A helical surface that mixes exposed tryptophans with acidic side chains poses a double problem: a binder has to cover large, greasy rings while giving the neighboring carboxylates either water or a polar partner. That is the situation on this target, a Mycobacterium tryptophanase sequence that may represent a single domain. The binder is a nanobody.

Target sequence: MRTMDCMDEWAESDLAWELADISCQLISDSDRAQFYVALGAGYNYNAIDTLLKALHSSDLAVTSALAARLADWLSVYAHHNDAPELRAMIEALRPVS

Starting nanobody: QVKLQESGGGLVQPGGSLRLSCASSVPASNIIGTGWYRQAPGKQRELVAGITSGGRTPYADSVKGRFTISRDDAKNTVFLQMNSLTTEDTAVYYCNARVWLGDELGRYWGQGTQVTVSS

Folding the sequences together gives this model.
């Protein structure tokens, strides 16, 4: 298994932050503090997972560029048990048009 | 309020050097990471270099060996030393900081500083 290098980790963090910019208000007030701790600690998979689940239960649109970045991101975790669920969520995201 | 102020941009010849500064209104202890990004006309903004509170310094492949990111915590300032500049380095350079304010985490952008490499 390839370990992510420092640039890959920064890029994953940028993805988490970009997603948070549009969706962190969708996380309940009581859960948001824990979410910020995860984001700040660099638990990027957990942060993105939380944000995707919040987006999935909302009707918020995302750019096609962001959706493509999320799909690329998930390909790194293709053998993860959660990957099929996350892929379905990413594919269900409404594009900004 | 978090304010980031970039400085050090300008016009420089190919092969020349510039040093960019990003001064922060908040202490370094609140900052978990600072990055330099750039955006050339018609292109997407891209990461150039980053520095974490732990001292890790990722660089884009296009700048490795030419650019060095560093910080001076006493001045709450992060620097980008840019050497061996080419016309492809022409862009607006932005600093970005990821900051704790109380129990909330946010990220903040400066206004940008223009770097133009031209003979």
């Amino acid at each position: 298994m390839r370990t992510m290098d420092c640039m890959d980790e920064w890029a994953e963090s940028d993805l988490a932050w970009e997603l948070a910019d549009i969706s962190c208000q969708l996380i309940s007030d009581s859960d948001r503090a824990q979410f910020y701790v995860a984001l700040g600690a660099g638990y990027n998979y957990n942060a993105i997972d939380t944000l995707l689940k919040a987006l999935h239960s909302s009707d918020l649109a995302v750019t096609s560029a962001l959706a493509a970045r999320l799909a690329d991101w998930l390909s790194v975790y293709a053998h993860h048990n959660d990957a099929p669920e996350l892929r379905a969520m990413i594919e269900a995201l409404r594009p900004v048009s | 309020q978090v304010k980031l102020q970039e400085s050090g941009g300008g016009l420089v010849q190919p092969g020349g050097s510039l040093r960019l500064s990003c001064a922060s209104s908040v202490p370094a202890s609140n900052i978990i990471g600072t990055g330099w990004y750039r955006q050339a006309p018609g292109k997407q903004r891209e990461l150039v270099a980053g520095i974490t509170s732990g001292g890790r310094t990722p660089y884009a492949d296009s700048v490795k060996g030419r650019f060095t990111i560093s910080r001076d915590d006493a001045k709450n300032t992060v620097f980008l030393q840019m050497n061996s500049l080419t016309t492809e380095d022409t862009a607006v350079y932005y600093c970005n900081a990821r900051v704790w304010l109380g129990d909330e985490l946010g990220r903040y952008w400066g206004q940008g500083t223009q770097v133009t490499v031209s003979s």

All structures and binding effects here are computed estimates, not experimental measurements. Numbering is sequential along each chain and follows no antibody scheme.

In the starting model, the nanobody's Leu47, Thr52, Pro58 and Arg98 surround target Trp10, and its Tyr37 hydrogen bonds to target Trp10 and Asp14. Binder Arg56, Arg98 and Arg107 pair with target Glu9, Asp14 and Asp21, respectively. Each variant is built on the best design so far.

The first variant makes R98I and E104N in the CDR3 loop, and predicted affinity falls sharply. Arg98 had touched target Trp10 and Trp17 while bonding to Ser13 and Asp14, and Glu104 had rested on target Tyr36. Isoleucine cannot make those polar bonds, though no reliable pose emerges to show the new contacts.

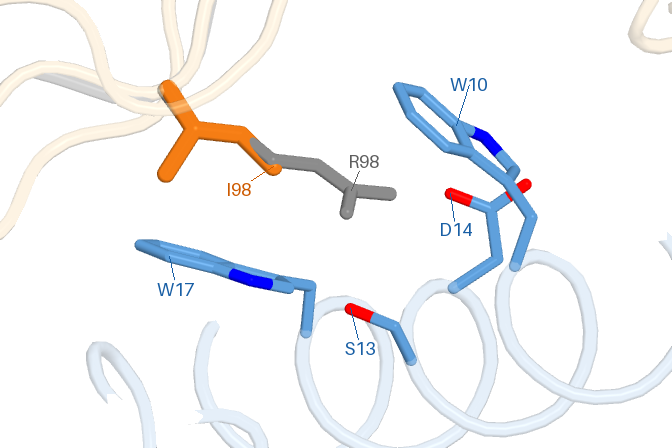
R98I overlaid on the earlier pose, with the old side chain gray, the new one orange and target Trp10, Ser13, Asp14 and Trp17 blue. In every panel, a dashed line is a polar contact in that particular model; the description keeps to bonds found in a majority of the models.

With R56N and P58M in CDR2, predicted binding is greatly reduced. Asparagine lacks the charge that paired with target Glu9, and flexible methionine replaces a compact ring seated against target Cys6, Met7 and Trp10. Either could explain why the model finds no convincing fit.

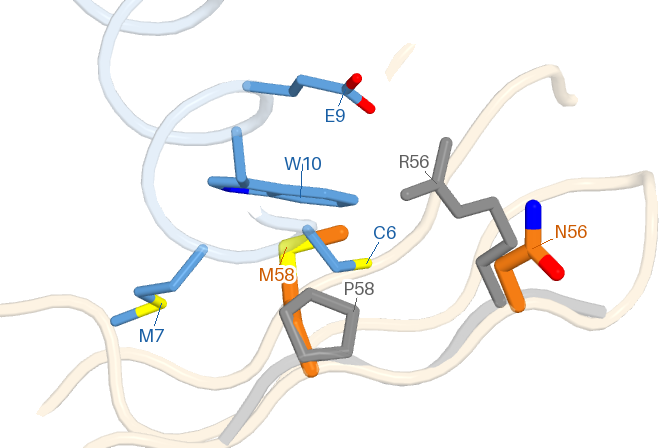
P58M and R56N on the earlier pose, beside target Cys6, Met7, Glu9 and Trp10.

Combining G33R and T34M in CDR1 with L105I in CDR3 is predicted to weaken binding. The CDR1 positions only grazed target Trp10, whereas Leu105 lay against target Trp17, Tyr36 and Leu39. The new arrangement is too uncertain to single out a cause.

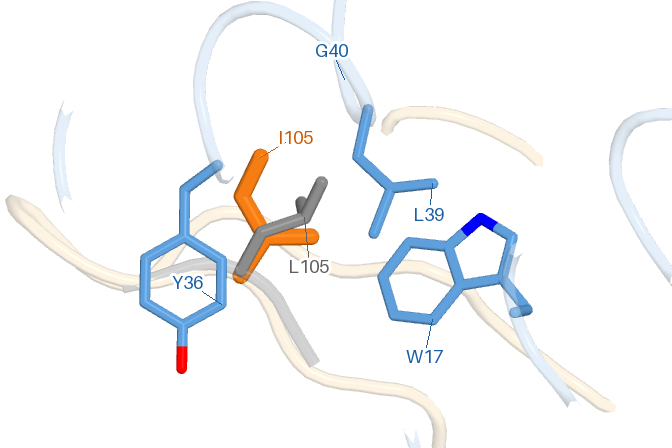
L105I on the earlier pose, near target Trp17, Tyr36 and Leu39.

A variant carrying T34M, P58V and R98E is predicted to bind far worse. Its placement is unresolved, but it loses the proline's packing and puts a negative charge where arginine paired with target Asp14, which may cause repulsion.

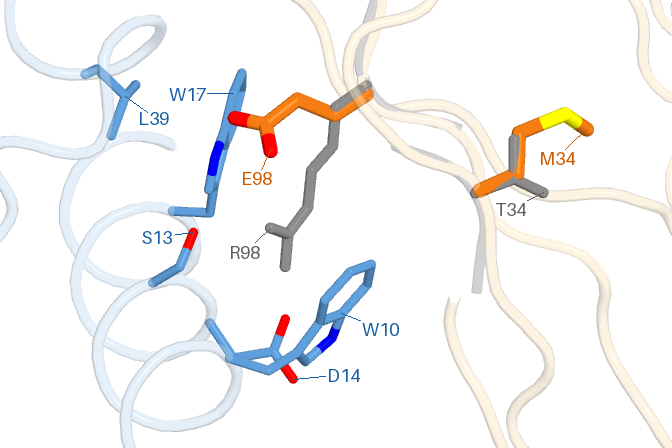
R98E and T34M on the earlier pose, with target Trp10, Asp14 and Trp17.

Next come T57S, P58Y and G106Y, and predicted affinity falls steeply. Binder Thr57 and Gly106 had only brushed target Cys6 and Trp17, respectively. Tyrosines in place of proline and glycine may crowd the interface or reshape the loops, although no dependable structure confirms this.

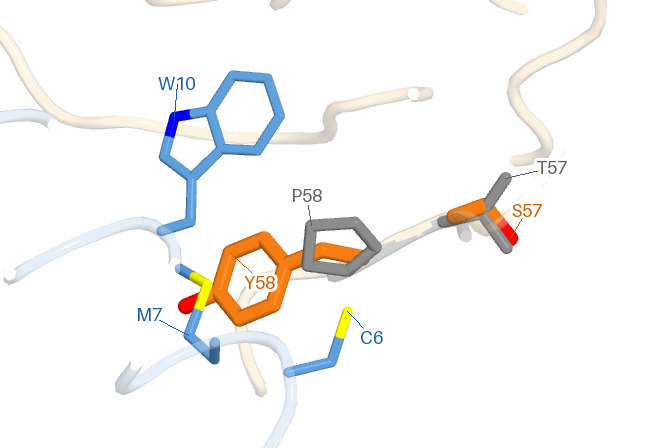
P58Y and T57S on the earlier pose, by target Cys6, Met7 and Trp10.

Together, T34R, R56F and G106L are predicted to weaken binding severely. Phenylalanine might still cover target Cys6, but it cannot replace the salt bridge to Glu9. The other changes add bulk near the target's tryptophans, and the resulting pose is uncertain.

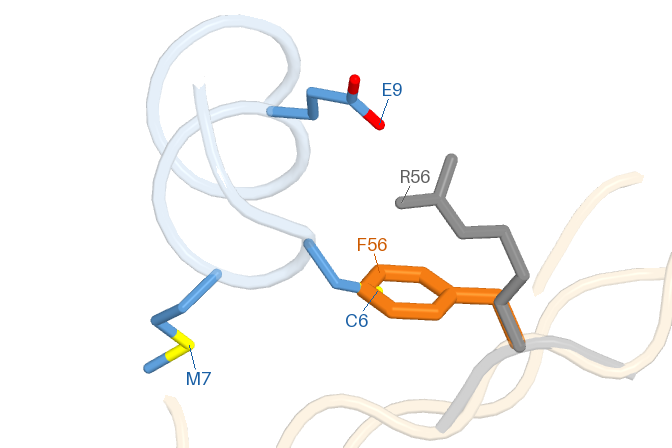
R56F on the earlier pose, near target Cys6, Met7 and Glu9.

Pairing G35I with R98P leaves predicted binding much reduced. Proline gives up arginine's bonds to target Ser13 and Asp14 and constrains the backbone, while isoleucine needs room near target Trp10 that glycine did not. No clear docking results.

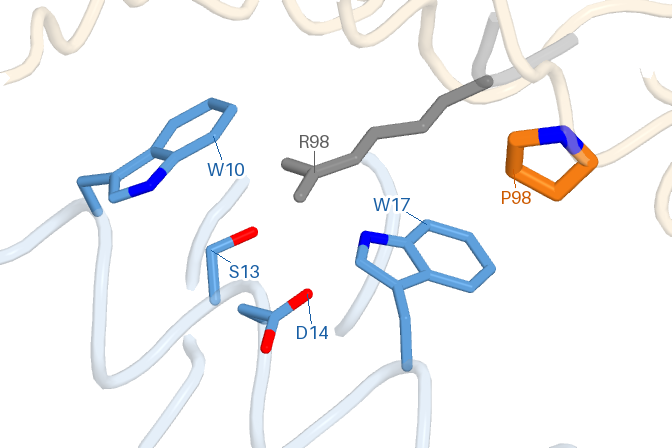
R98P with target Trp10, Ser13, Asp14 and Trp17.

The R56Q and R98L variant is predicted to bind much worse. Both changes remove positive charges that faced target Glu9 and Asp14. The new contacts are unknown, but leucine's ability to pack against tryptophan seems insufficient compensation.

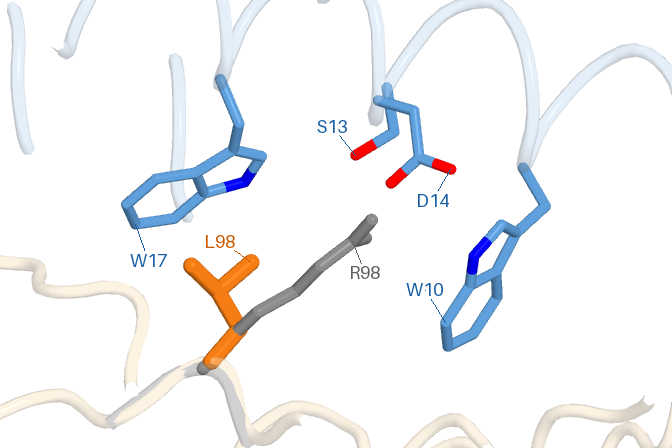
R98L on the earlier pose, among target Trp10, Ser13, Asp14 and Trp17.

With T52D, R98D and L105M, predicted affinity drops a long way. Aspartates replace two residues that touched target Trp10, and methionine replaces the leucine beside target Trp17. Adding acids opposite an acidic helix is a plausible cost, though the model cannot place this variant reliably.

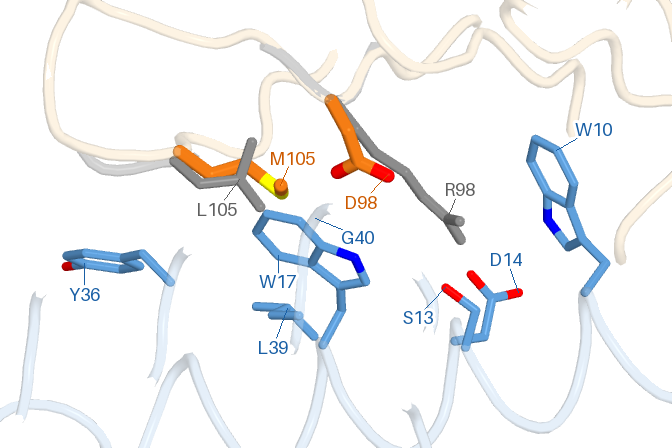
L105M and R98D on the earlier pose, with target Trp10, Asp14, Trp17 and Tyr36.

Combining I32K and G33R in CDR1 with T52E in CDR2 is predicted to strengthen binding greatly. Where isoleucine simply touched target Gly40, Lys32 hydrogen bonds to its backbone. Arg33 lies against target Trp10 and forms a salt bridge with Glu9, serving both ring and acid as glycine could not. Glu52 keeps threonine's contact with Trp10 and adds a hydrogen bond, although it sits near the like charge of Glu9.

Elsewhere, framework Gln44 meets target Ala65, while binder Arg98, Glu104 and Leu105 lose their packing against target Trp10, Tyr36 and Trp17, respectively. The gain cannot be assigned to one change, and all three are carried forward in the best design so far.

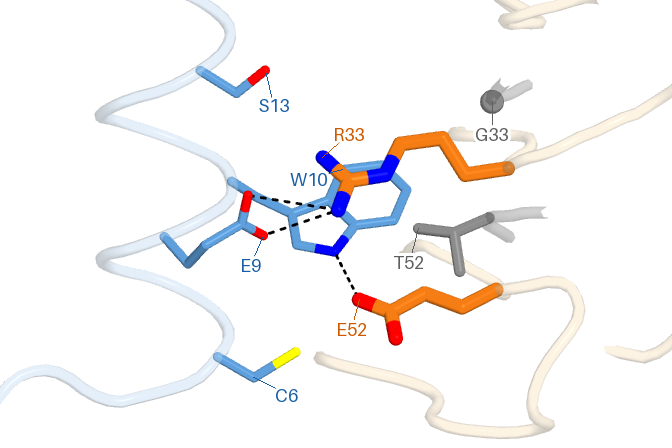
T52E and G33R with target Cys6, Glu9, Trp10 and Ser13.

On this new background, G35F and R56G sharply reduce predicted binding. Losing the Arg56 side chain removes its contact with target Cys6, and phenylalanine may not fit where glycine skirted target Trp10. No trustworthy pose is available to check this.

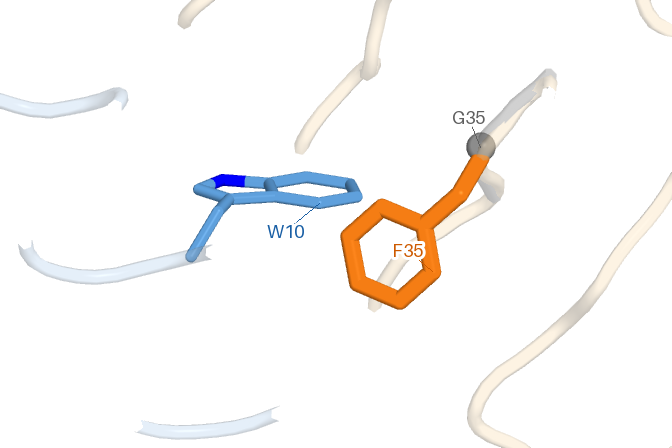
G35F on the earlier pose, next to target Trp10.

A variant with K32Q, T34F and P58I is predicted to bind far worse. It alters the lysine bonded to target Gly40, adds bulk near Trp10, and removes the proline nestled against target Cys6, Met7 and Trp10. With its geometry unsettled, these effects cannot be separated.

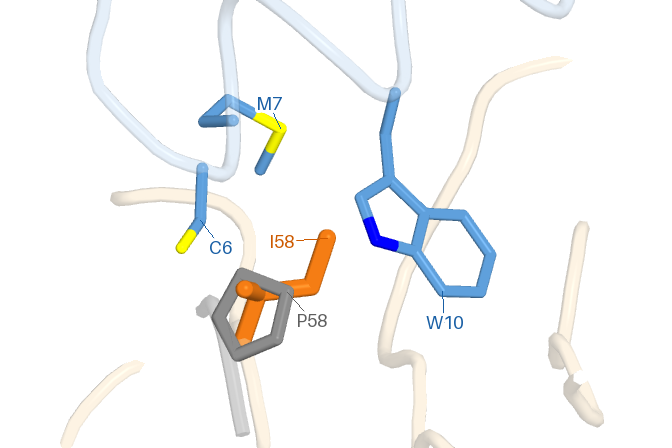
P58I with target Cys6, Met7 and Trp10.

With E52Y and L105I, predicted affinity rises. Tyr52 gives up glutamate's hydrogen bond but packs against both Cys6 and Trp10 of the target, and it plausibly relieves repulsion from Glu9. Ile105 touches target Gly40 just as leucine did. Meanwhile, binder Arg33 switches its salt bridge from target Glu9 to Asp14, and binder Tyr37 and Arg98 gain hydrogen bonds to target Trp10 and the Ser13 backbone, respectively. Both changes are kept in the best design so far.

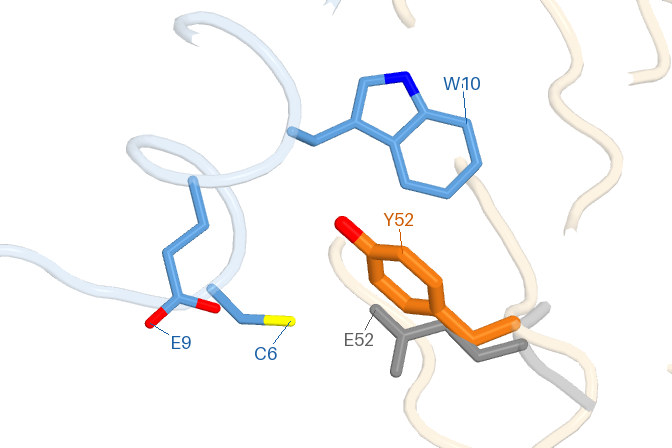
E52Y with target Cys6, Glu9 and Trp10.

Introducing R56T and R98E is predicted to weaken binding. Thr56 still touches target Cys6, and Glu98 both contacts and hydrogen bonds to target Trp17, but the salt bridges these positions made to Glu9 and Asp14 are gone. Binder Arg107 picks up Asp14, apparently without making up the loss.

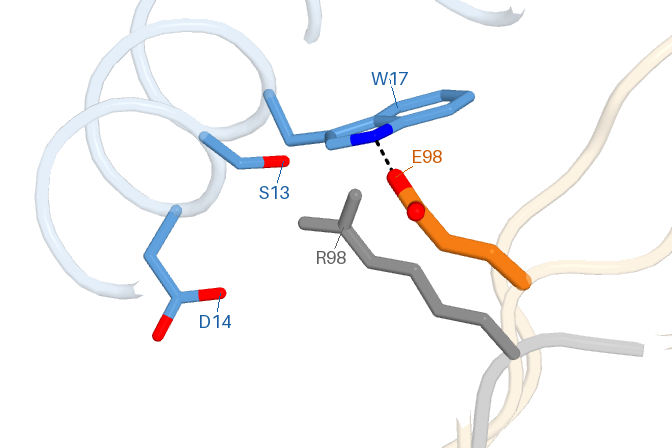
R98E with target Ser13, Asp14 and Trp17.

For T34M, R98E and W100F, predicted binding is reduced. Met34 stays marginal to target Trp10, while Phe100 makes fuller contact with target Gly40 than tryptophan did. Glu98 hydrogen bonds to target Ser13 and Trp17 but cannot form a salt bridge with Asp14. Binder Arg107 takes up that acid and abandons target Asp21, so poorer charge pairing may outweigh the added packing.

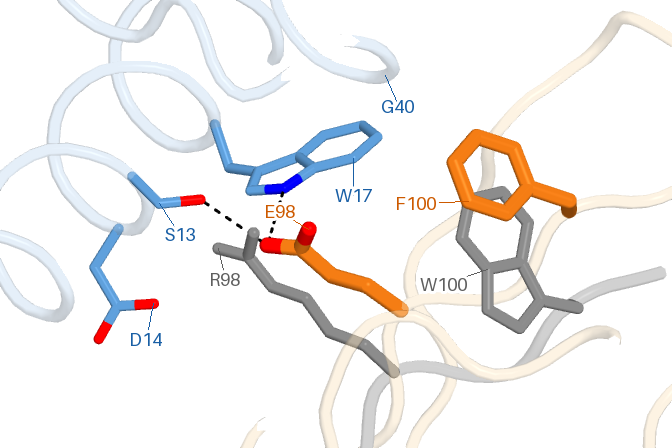
R98E and W100F with target Ser13, Asp14, Trp17 and Gly40.

When Y52E accompanies R98E, predicted affinity falls. Glu52 regains its hydrogen bond to target Trp10 but loses Cys6, and Glu98 scarcely reaches target Ser13 and Trp17. Binder Arg33 lets go of target Asp14, and Arg107 again moves there from Asp21. The added acids seem to disturb salt bridges beyond their own positions.

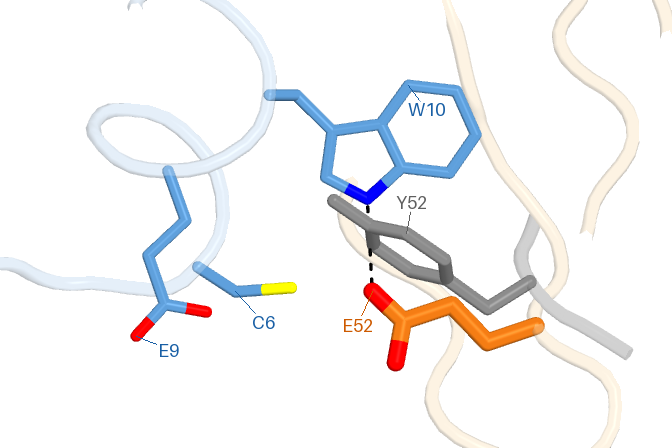
Y52E with target Cys6, Glu9 and Trp10.

The combination of G50S, I51V and R107K is predicted to bind much worse. The two CDR2 residues had hardly met target Trp10, whereas Arg107 lay on target Trp17 and paired with Asp21. Lysine keeps the charge but lacks arginine's flat guanidinium group. That may matter, though without a credible pose the contacts cannot explain so large a loss.

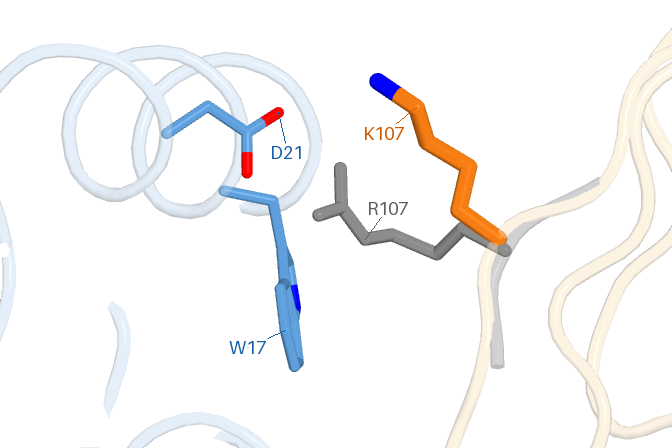
R107K on the earlier pose, beside target Trp17 and Asp21.

With P58L, R98K and R107Y, predicted binding is greatly reduced. The proline against target Trp10 disappears, along with both arginines touching target Trp17. Tyrosine cannot supply a charge for target Asp21, and lysine may not reproduce the bonds to Ser13 and Asp14, but the new contacts remain undefined.

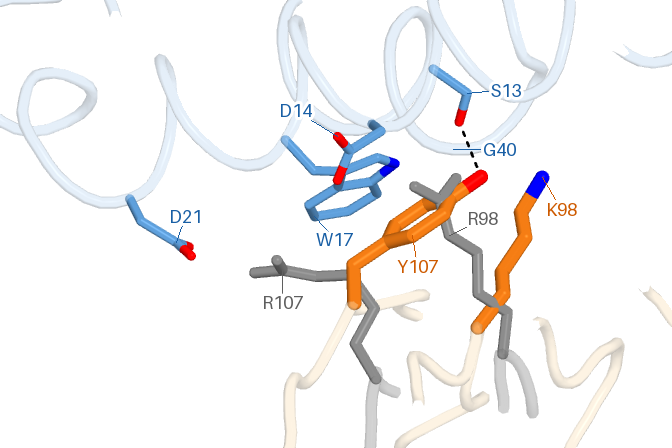
R107Y and R98K with target Ser13, Asp14, Trp17 and Asp21.

The best design overall carries I32K, G33R, T52Y and L105I. It is predicted to bind far better than the starting nanobody, with moderate confidence in the modelled interface.

Final sequence: QVKLQESGGGLVQPGGSLRLSCASSVPASNIKRTGWYRQAPGKQRELVAGIYSGGRTPYADSVKGRFTISRDDAKNTVFLQMNSLTTEDTAVYYCNARVWLGDEIGRYWGQGTQVTVSS

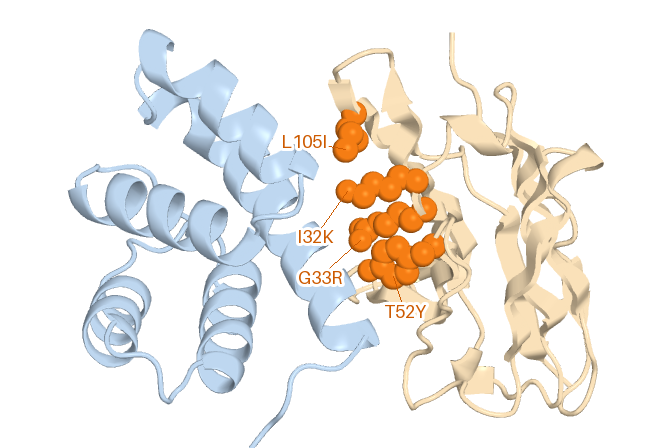
The final complex, with the target pale blue, the binder pale orange and side chains that differ from the start as orange spheres.

The predictions favor a binder that covers this target's tryptophans and pairs with the acids beside them. Arginine suits both jobs: binder Arg33 packs against target Trp10, Arg98 and Arg107 against Trp17, and together they engage Asp14 and Asp21, while binder Arg56 serves target Cys6 and Glu9. Around Trp10, the favored binder surface is otherwise uncharged, with Leu47, an aromatic Tyr52, a compact Pro58 and a hydrogen-bonding Tyr37. Near target Gly40, the preferred design offers a hydrogen bond donor at binder position 32 and an aliphatic side chain at 105.

The predictions argue against replacing binder Arg56, Pro58, Arg98 or Arg107, and against adding bulk at positions 34, 35 and 106. Those changes always came with others, so each warning is an inference. The same caution applies in reverse: G33R and L105I first appear in a variant predicted to bind worse, yet both belong to the design the predictions favor most.